Mutations in a minibinder against an acylphosphatase

The target was an acylphosphatase from Nitrososphaerota: MNARLIITGNVQGVGFRAFVRNRAIKNNITGWVKNLDDGSVEALLSGSQENLDKLIEITRRGTPWSKVSDVVVTYSEDQKEYSLFEIIS

The starting design was a minibinder of 88 residues: SDPEEELRRRVEEYVRKNNLFDERAQRMLEEIEKARQAGDRAKQKRVSREFMETMDKKIAKVKDPDIRQFLKEMLNDFKEGFRERFGE

Modelled complex:
């Protein structure tokens, strides 16, 4: 199962992508995370429904150095598989 | 029930109760964001380094070893982003 996240708030320049990647690895989630030009963060998550829901909740809480205003989640039936979790730019 | 969730809640309460993330730390994060938006790479680097140094000192004073380690890991995520951005 895949989930695409758009994460808005004060989420760039504060280690947020590393936070997401390190938590994705802990939860057996593959995919990627990247900064968008508008200041938001985009992530594509691939894993079990249970692990996706856990990482989404972790992402909503964020870090002490970030302010997560919203997380828009779009589930996908696309069966594209990823072997790693990568930070893209 | 989930031990990691319980630790996170304990950490959040500790940070609030002890004002670990005080007004000065918040202002540094605001300046980092302003510098990022303005493309002021030198200022972003300088204030980010000051922020990391300030938080290292504050976290080192935390007596509860589980809370201290949790906060160190979160700051390490920040430091990882800094090294990626600035090569330090």
């Amino acid at each position: 199962m895949n989930a695409r996240l758009i994460i808005t708030g004060n989420v760039q320049g504060v280690g947020f992508r590393a936070f997401v990647r390190n938590r994705a690895i802990k939860n057996n989630i593959t995919g990627w995370v990247k900064n968008l030009d508008d200041g938001s963060v985009e992530a594509l998550l691939s894993g079990s429904q249970e692990n996706l829901d856990k990482l989404i909740e972790i992402t909503r809480r964020g870090t002490p150095w970030s302010k997560v205003s919203d997380v828009v989640v779009t589930y996908s039936e696309d069966q594209k598989e990823y072997s790693l979790f990568e930070i893209i730019s | 029930s989930d031990p990691e969730e319980e630790l996170r809640r304990r950490v959040e309460e500790y940070v609030r109760k002890n004002n670990l993330f005080d007004e000065r730390a918040q202002r540094m994060l605001e300046e980092i964001e302003k510098a990022r938006q303005a493309g002021d790479r030198a200022k972003q680097k300088r204030v980010s380094r000051e922020f990391m140094e300030t938080m290292d000192k504050k976290i080192a004073k935390v007596k509860d070893p589980d809370i201290r380690q949790f906060l160190k890991e979160m700051l390490n995520d920040f430091k990882e982003g800094f090294r990626e951005r600035f090569g330090e």

All structures and effects on binding described here were computed, and none was measured.

The first candidate carried F51Y, and the predicted effect was strongly negative. F51, on the binder's third helix, had rested against the target's W65, and with tyrosine there the model could not place the binder with confidence. The added hydroxyl may have been costly to bury in a nonpolar spot.

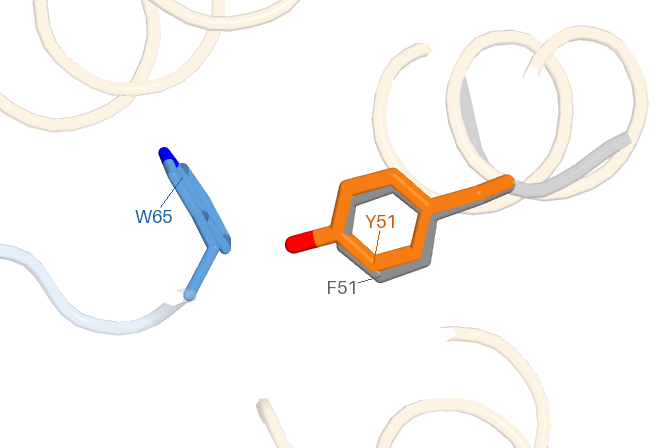
F51Y, overlaid on the earlier pose beside W65, with the old side chain gray, the new one orange and target residues blue. Throughout, dashed lines are the polar contacts of just the one model drawn; the text follows the consensus of the predictions, so the two can differ.

R36P, on the second helix, made the binder far less likely to bind, by the model. The arginine had lain against the target's Q12 and hydrogen-bonded to it. No reliable complex emerged with proline, which could not supply that bond and probably disturbed the helix too.

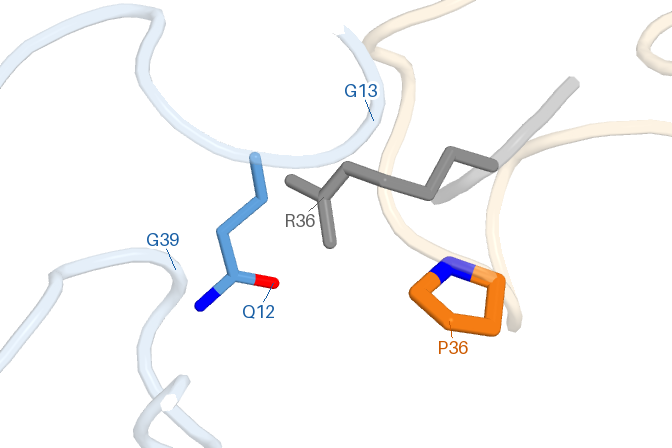
R36P, overlaid on the earlier pose near the target's Q12, G13 and G39.

E84V, on the fourth helix, was predicted to be deleterious. The glutamate had formed a salt bridge with the target's R17, whereas valine found no lasting partner. A new bridge from binder E73 to target K26 apparently did not compensate.

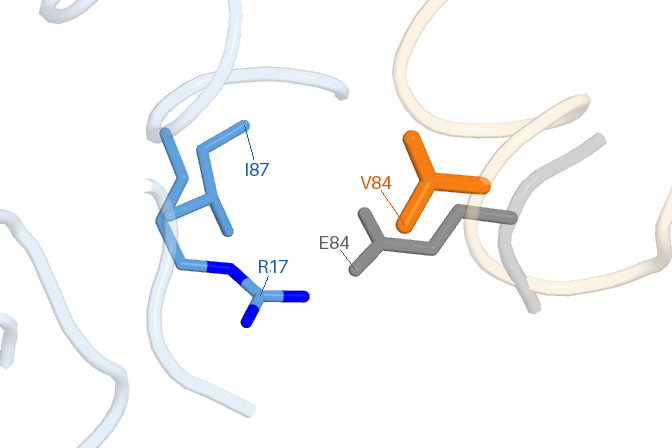
E84V with the target's R17 and I87.

The next candidate combined F51M, M74Q and F78S, with a strongly negative predicted effect. All three original residues had touched the target's W65, with M74 also reaching F19, T63 and P64, and F78 reaching V14. The binder's placement became uncertain, plausibly because this nonpolar cluster was eroded, though no single mutation could be blamed.

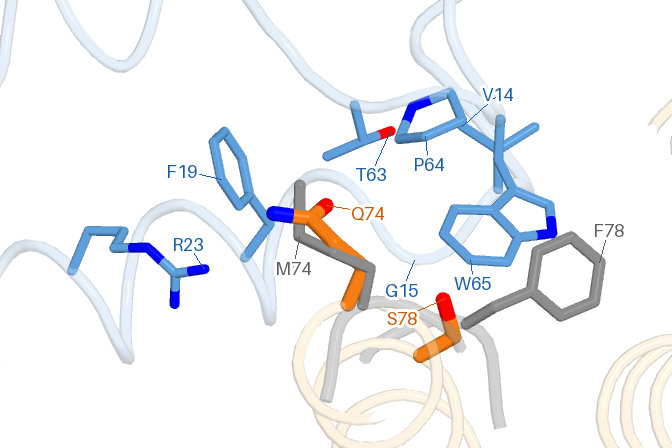
M74Q and F78S among the target's V14, F19, P64 and W65.

Together, E5P, M55V and F78I were predicted to be highly deleterious. Binder E5 had paired with target R61, while M55 and F78 had leaned on the target's W65. Again the model settled on no trustworthy arrangement. Proline and beta-branched residues suit helices poorly, so any of the three could have contributed.

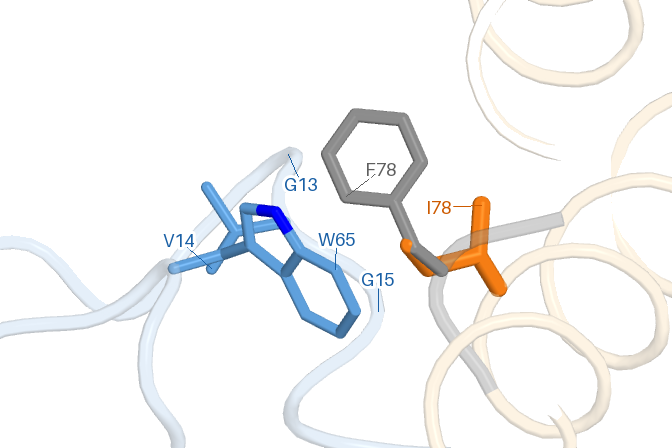
F78I near the target's V14 and W65.

With E5L, on the first helix, the binder was more likely to bind, by the model. Position 5 traded its salt bridge with target R61 for packing against target E57. Meanwhile, binder E12 took up R61, and binder D2 settled against target K54. Leucine probably suited the carbon stems of the charged side chains here. This candidate became the working design.

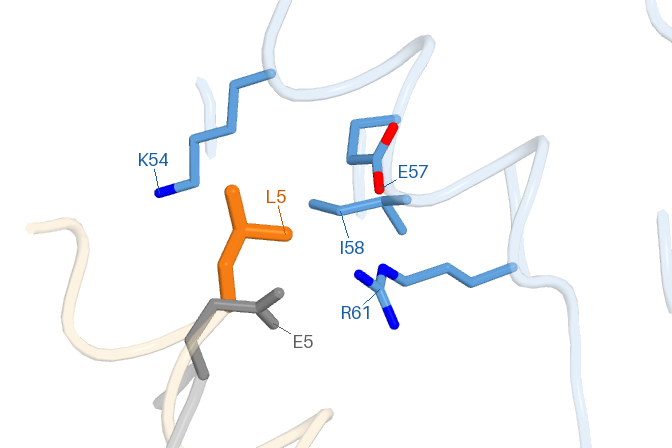
E5L facing the target's K54, E57, I58 and R61.

E23K, on the second helix, was predicted to be neutral. Neither side chain kept in touch with the target, which may be why reversing the charge mattered little. The working design retained E23.

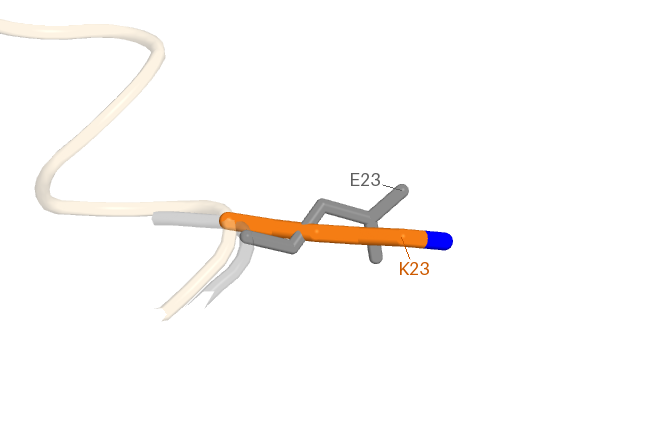
E23K, with no target residue near enough to be drawn.

L5M left the predicted binding about the same. Methionine preserved the packing on the target's E57 and also reached R61, suggesting that either nonpolar side chain could serve. Leucine stayed.

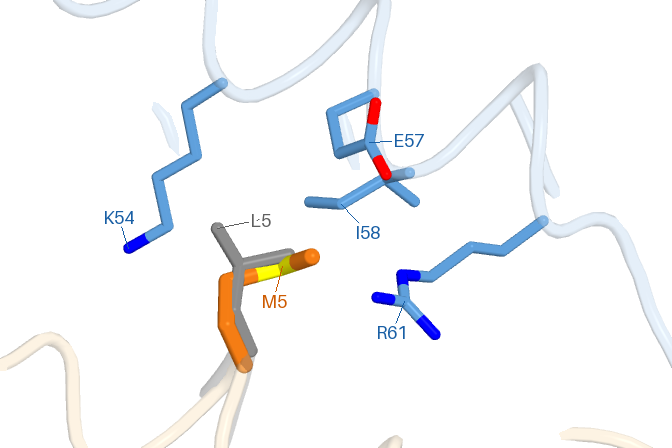
L5M beside the target's K54, E57, I58 and R61.

The combination of E33R, D77I and E80S was also predicted to be neutral. R33 lay against target N10, which glutamate had only grazed. I77 kept the packing on target A18 and F19 but gave up a hydrogen bond to N22 and a salt bridge to R23. S80 lost the polar links to target R21 and N22 and scarcely reached A18. New packing, including that of binder E4 on target R23 and I58, may have offset these losses. None of the three was kept.

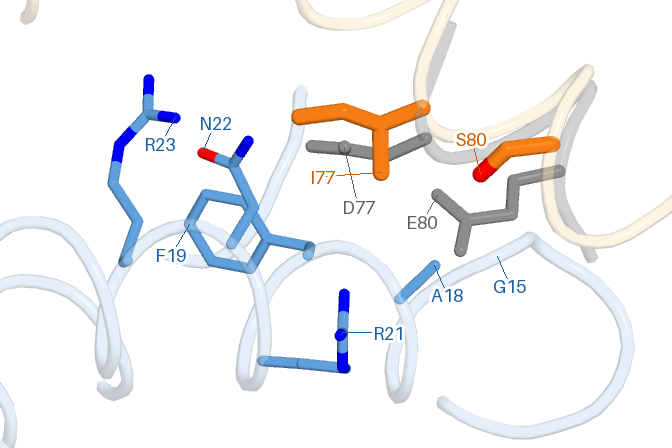
D77I and E80S opposite the target's A18, F19, R21, N22 and R23.

For F78T, on the fourth helix, the predicted effect was strongly negative. Phenylalanine had packed against the target's V14 and W65. Threonine still touched V14, and it hydrogen-bonded to that residue's backbone and to W65. Those bonds seemed a poor substitute for a large nonpolar side chain against the tryptophan.

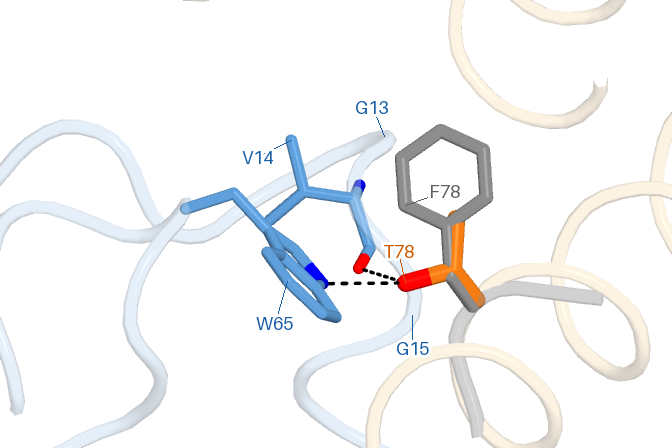
F78T with the target's G13, V14, G15 and W65.

R8E, on the first helix, was predicted to be highly deleterious. Arginine had run along the target's R61 and donated a hydrogen bond to the backbone of G62. Glutamate paired with target R23 instead, while binder D2 and L5 lost their packing on target K54 and E57. The new salt bridge may have come at the expense of the helix's fit.

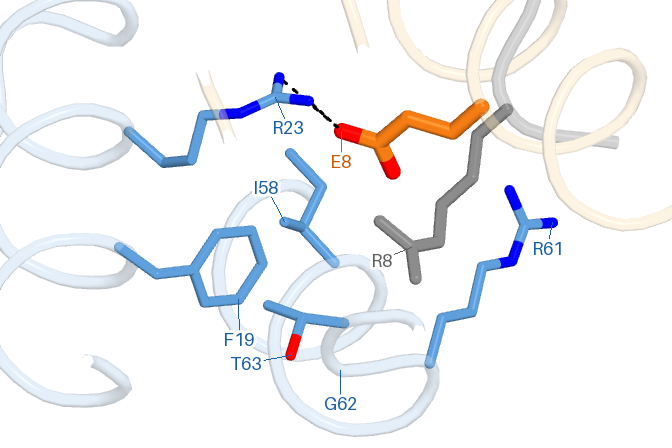
R8E amid the target's R23, I58, R61 and G62.

The candidate with E12N was less likely to bind, by the model. The salt bridge from this first-helix position to target R61 disappeared, and the shorter, uncharged asparagine held on to nothing. Binder R9 no longer sat near the like charge of R61, but binder R85 approached target R17. The lost bridge was the simplest explanation.

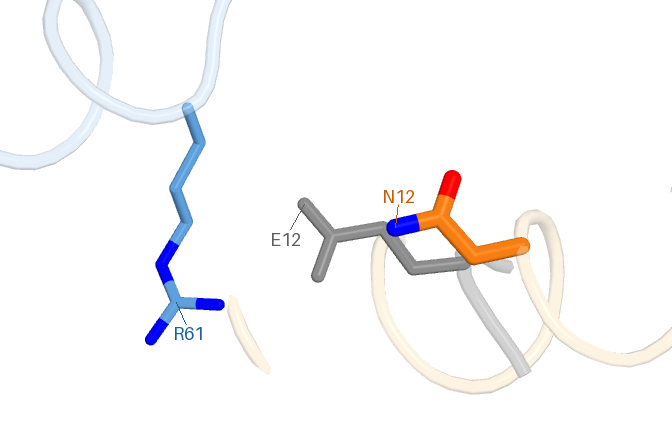
E12N next to the target's R61.

F78M made no appreciable difference to predicted binding. Like phenylalanine, methionine nestled against the target's V14 and W65. Set beside the threonine result, this suggested that nonpolar reach mattered more than an aromatic ring. The working design kept F78.

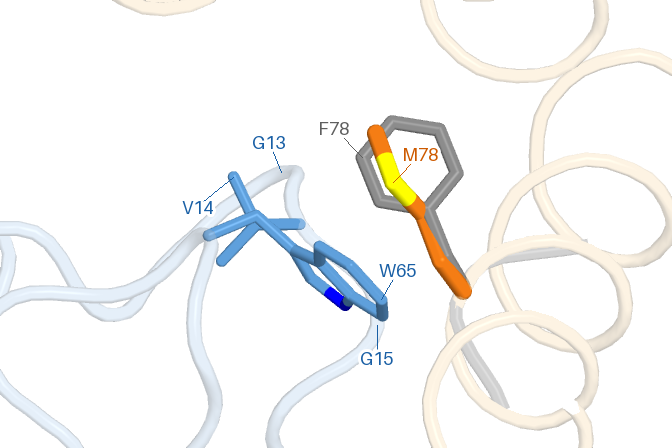
F78M by the target's V14 and W65.

M74S, on the fourth helix, was predicted to be beneficial. Methionine had spanned the target's F19, T63, P64 and W65, whereas serine engaged only W65, through packing and a backbone hydrogen bond. These contacts did not readily explain the gain. S74 joined L5 in the working design.

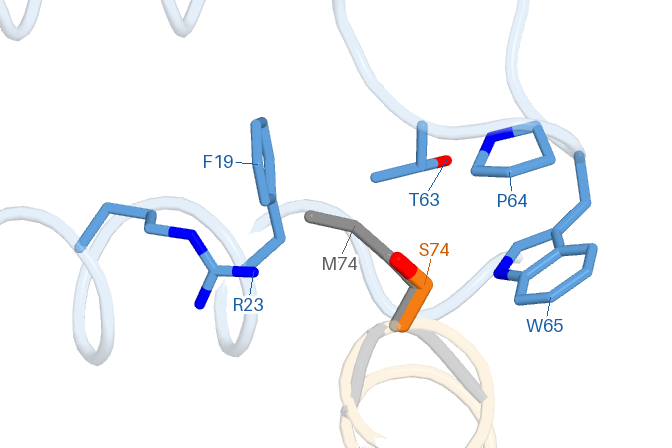
M74S with the target's F19, T63, P64 and W65.

Further along that helix, G81N had a strongly negative predicted effect. Glycine had just brushed the target's G15. Asparagine pressed against it, and binder F78 lost its packing on target W65. The helix probably passed too close to this target loop to accommodate the added side chain.

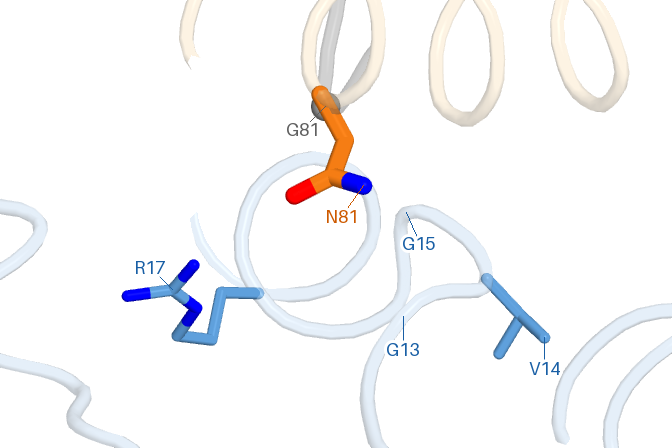
G81N alongside the target's G13, V14, G15 and R17.

E73L made binding less likely, by the model. This fourth-helix glutamate had been paired with the target's K26, and leucine made no persistent contact. A negative charge seemed the better match for that basic patch.

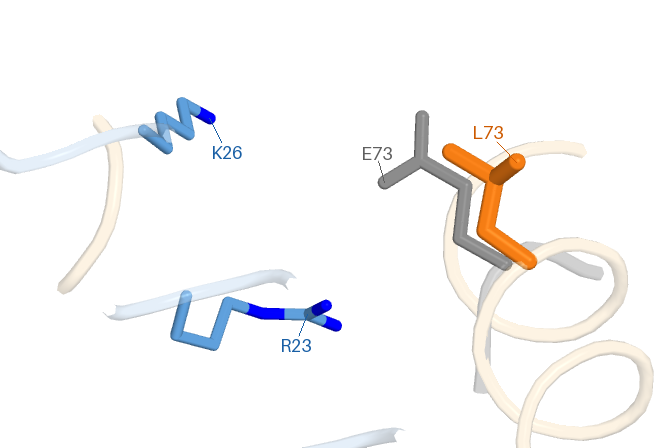
E73L near the target's R23 and K26.

For R8I, the predicted effect was positive. Isoleucine kept the packing on target I58 and R61 while giving up the contact with F19 and the hydrogen bond to G62. It also removed a positive charge from beside target R23. Elsewhere, binder E4, E33 and F70 gained contacts with target N27, N10 and R23, respectively, and binder E80 lost its hydrogen bond to target N22. Relieving repulsion while preserving packing may have distinguished isoleucine from glutamate here. I8 was carried forward.

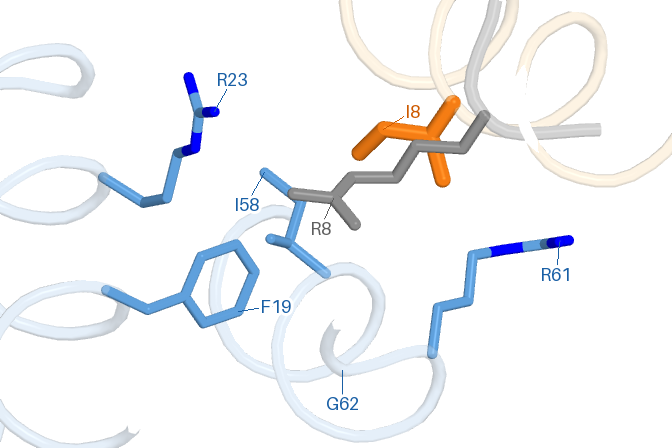
R8I among the target's F19, R23, I58, R61 and G62.

E33K, F70L and S74M, made together, were predicted to be beneficial. K33 and L70 only skimmed target N10 and R23, where their predecessors had packed. The restored M74 reached target F19 and T63 as well as W65, while binder V15 met target P64 and binder M55 met W65. Fuller coverage of that loop may have helped, but methionine could not be credited alone, particularly as serine had earlier been preferred. All three entered the working design.

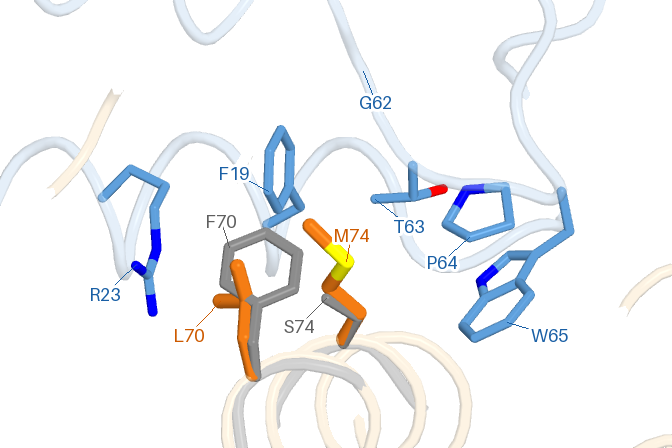
S74M and F70L near the target's F19, R23, T63, P64 and W65.

A candidate bearing I8T, L70K and E73A was less likely to bind, by the model. T8 still touched target R61 but no longer I58. K70 brought a positive charge close to target R23, just as A73 gave up a salt bridge to that arginine. Binder M74, D77 and E80 regained contacts with target P64, R23 and N22, respectively, apparently without making up the difference. The three effects could not be separated.

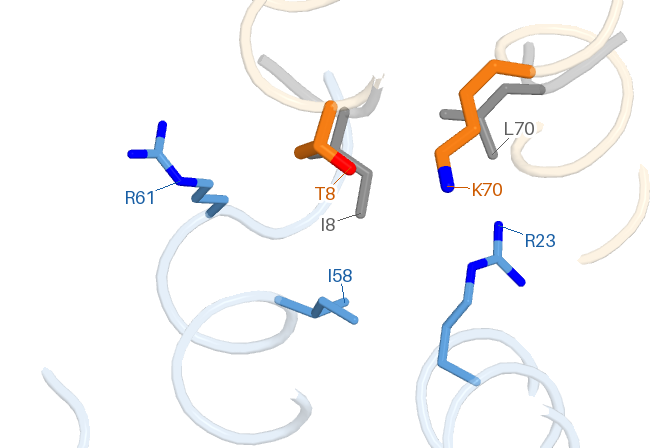
I8T and L70K with the target's R23, I58 and R61.

The best design overall therefore differed from the start by E5L, R8I, E33K and F70L, with position 74 back at methionine. It was far more likely to bind than the starting design, by the model, and its interface was predicted with confidence. Its sequence was: SDPELELIRRVEEYVRKNNLFDERAQRMLEEIKKARQAGDRAKQKRVSREFMETMDKKIAKVKDPDIRQLLKEMLNDFKEGFRERFGE

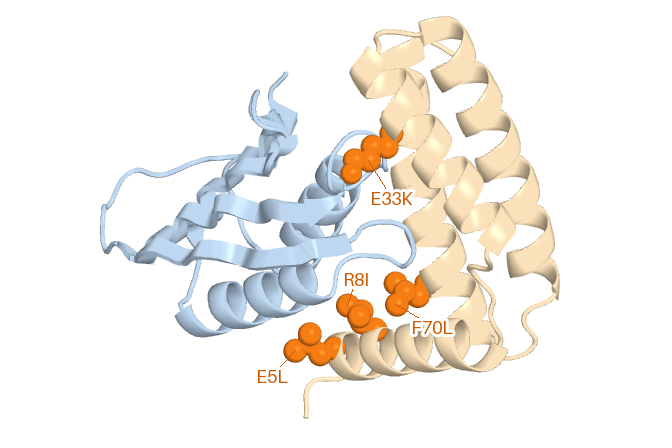
The whole final complex, with the target pale blue, the binder pale orange and side chains that differ from the start as orange spheres.

The predictions favored, above all, a nonpolar cradle for the target's W65, built from binder F21, L29, F51, M55, M74, L75 and F78. Position 51 preferred phenylalanine to tyrosine, and position 78 called for a large nonpolar residue such as phenylalanine or methionine, while position 74 accepted methionine or serine. On the first helix, the model favored leucine or methionine at 5 and isoleucine at 8, lying against the target's helix around E57, I58 and R61.

Around these patches, the predictions favored glutamates at binder positions 12, 73 and 84, facing target R61, R23 or K26, and R17, respectively. They also supported keeping binder R36 against target Q12, and glycine at 81 where the target's loop came close. The changes to avoid, by the model, were proline within a helix, a small polar residue at 78, added bulk at 81 and glutamate at 8, even though it formed a salt bridge.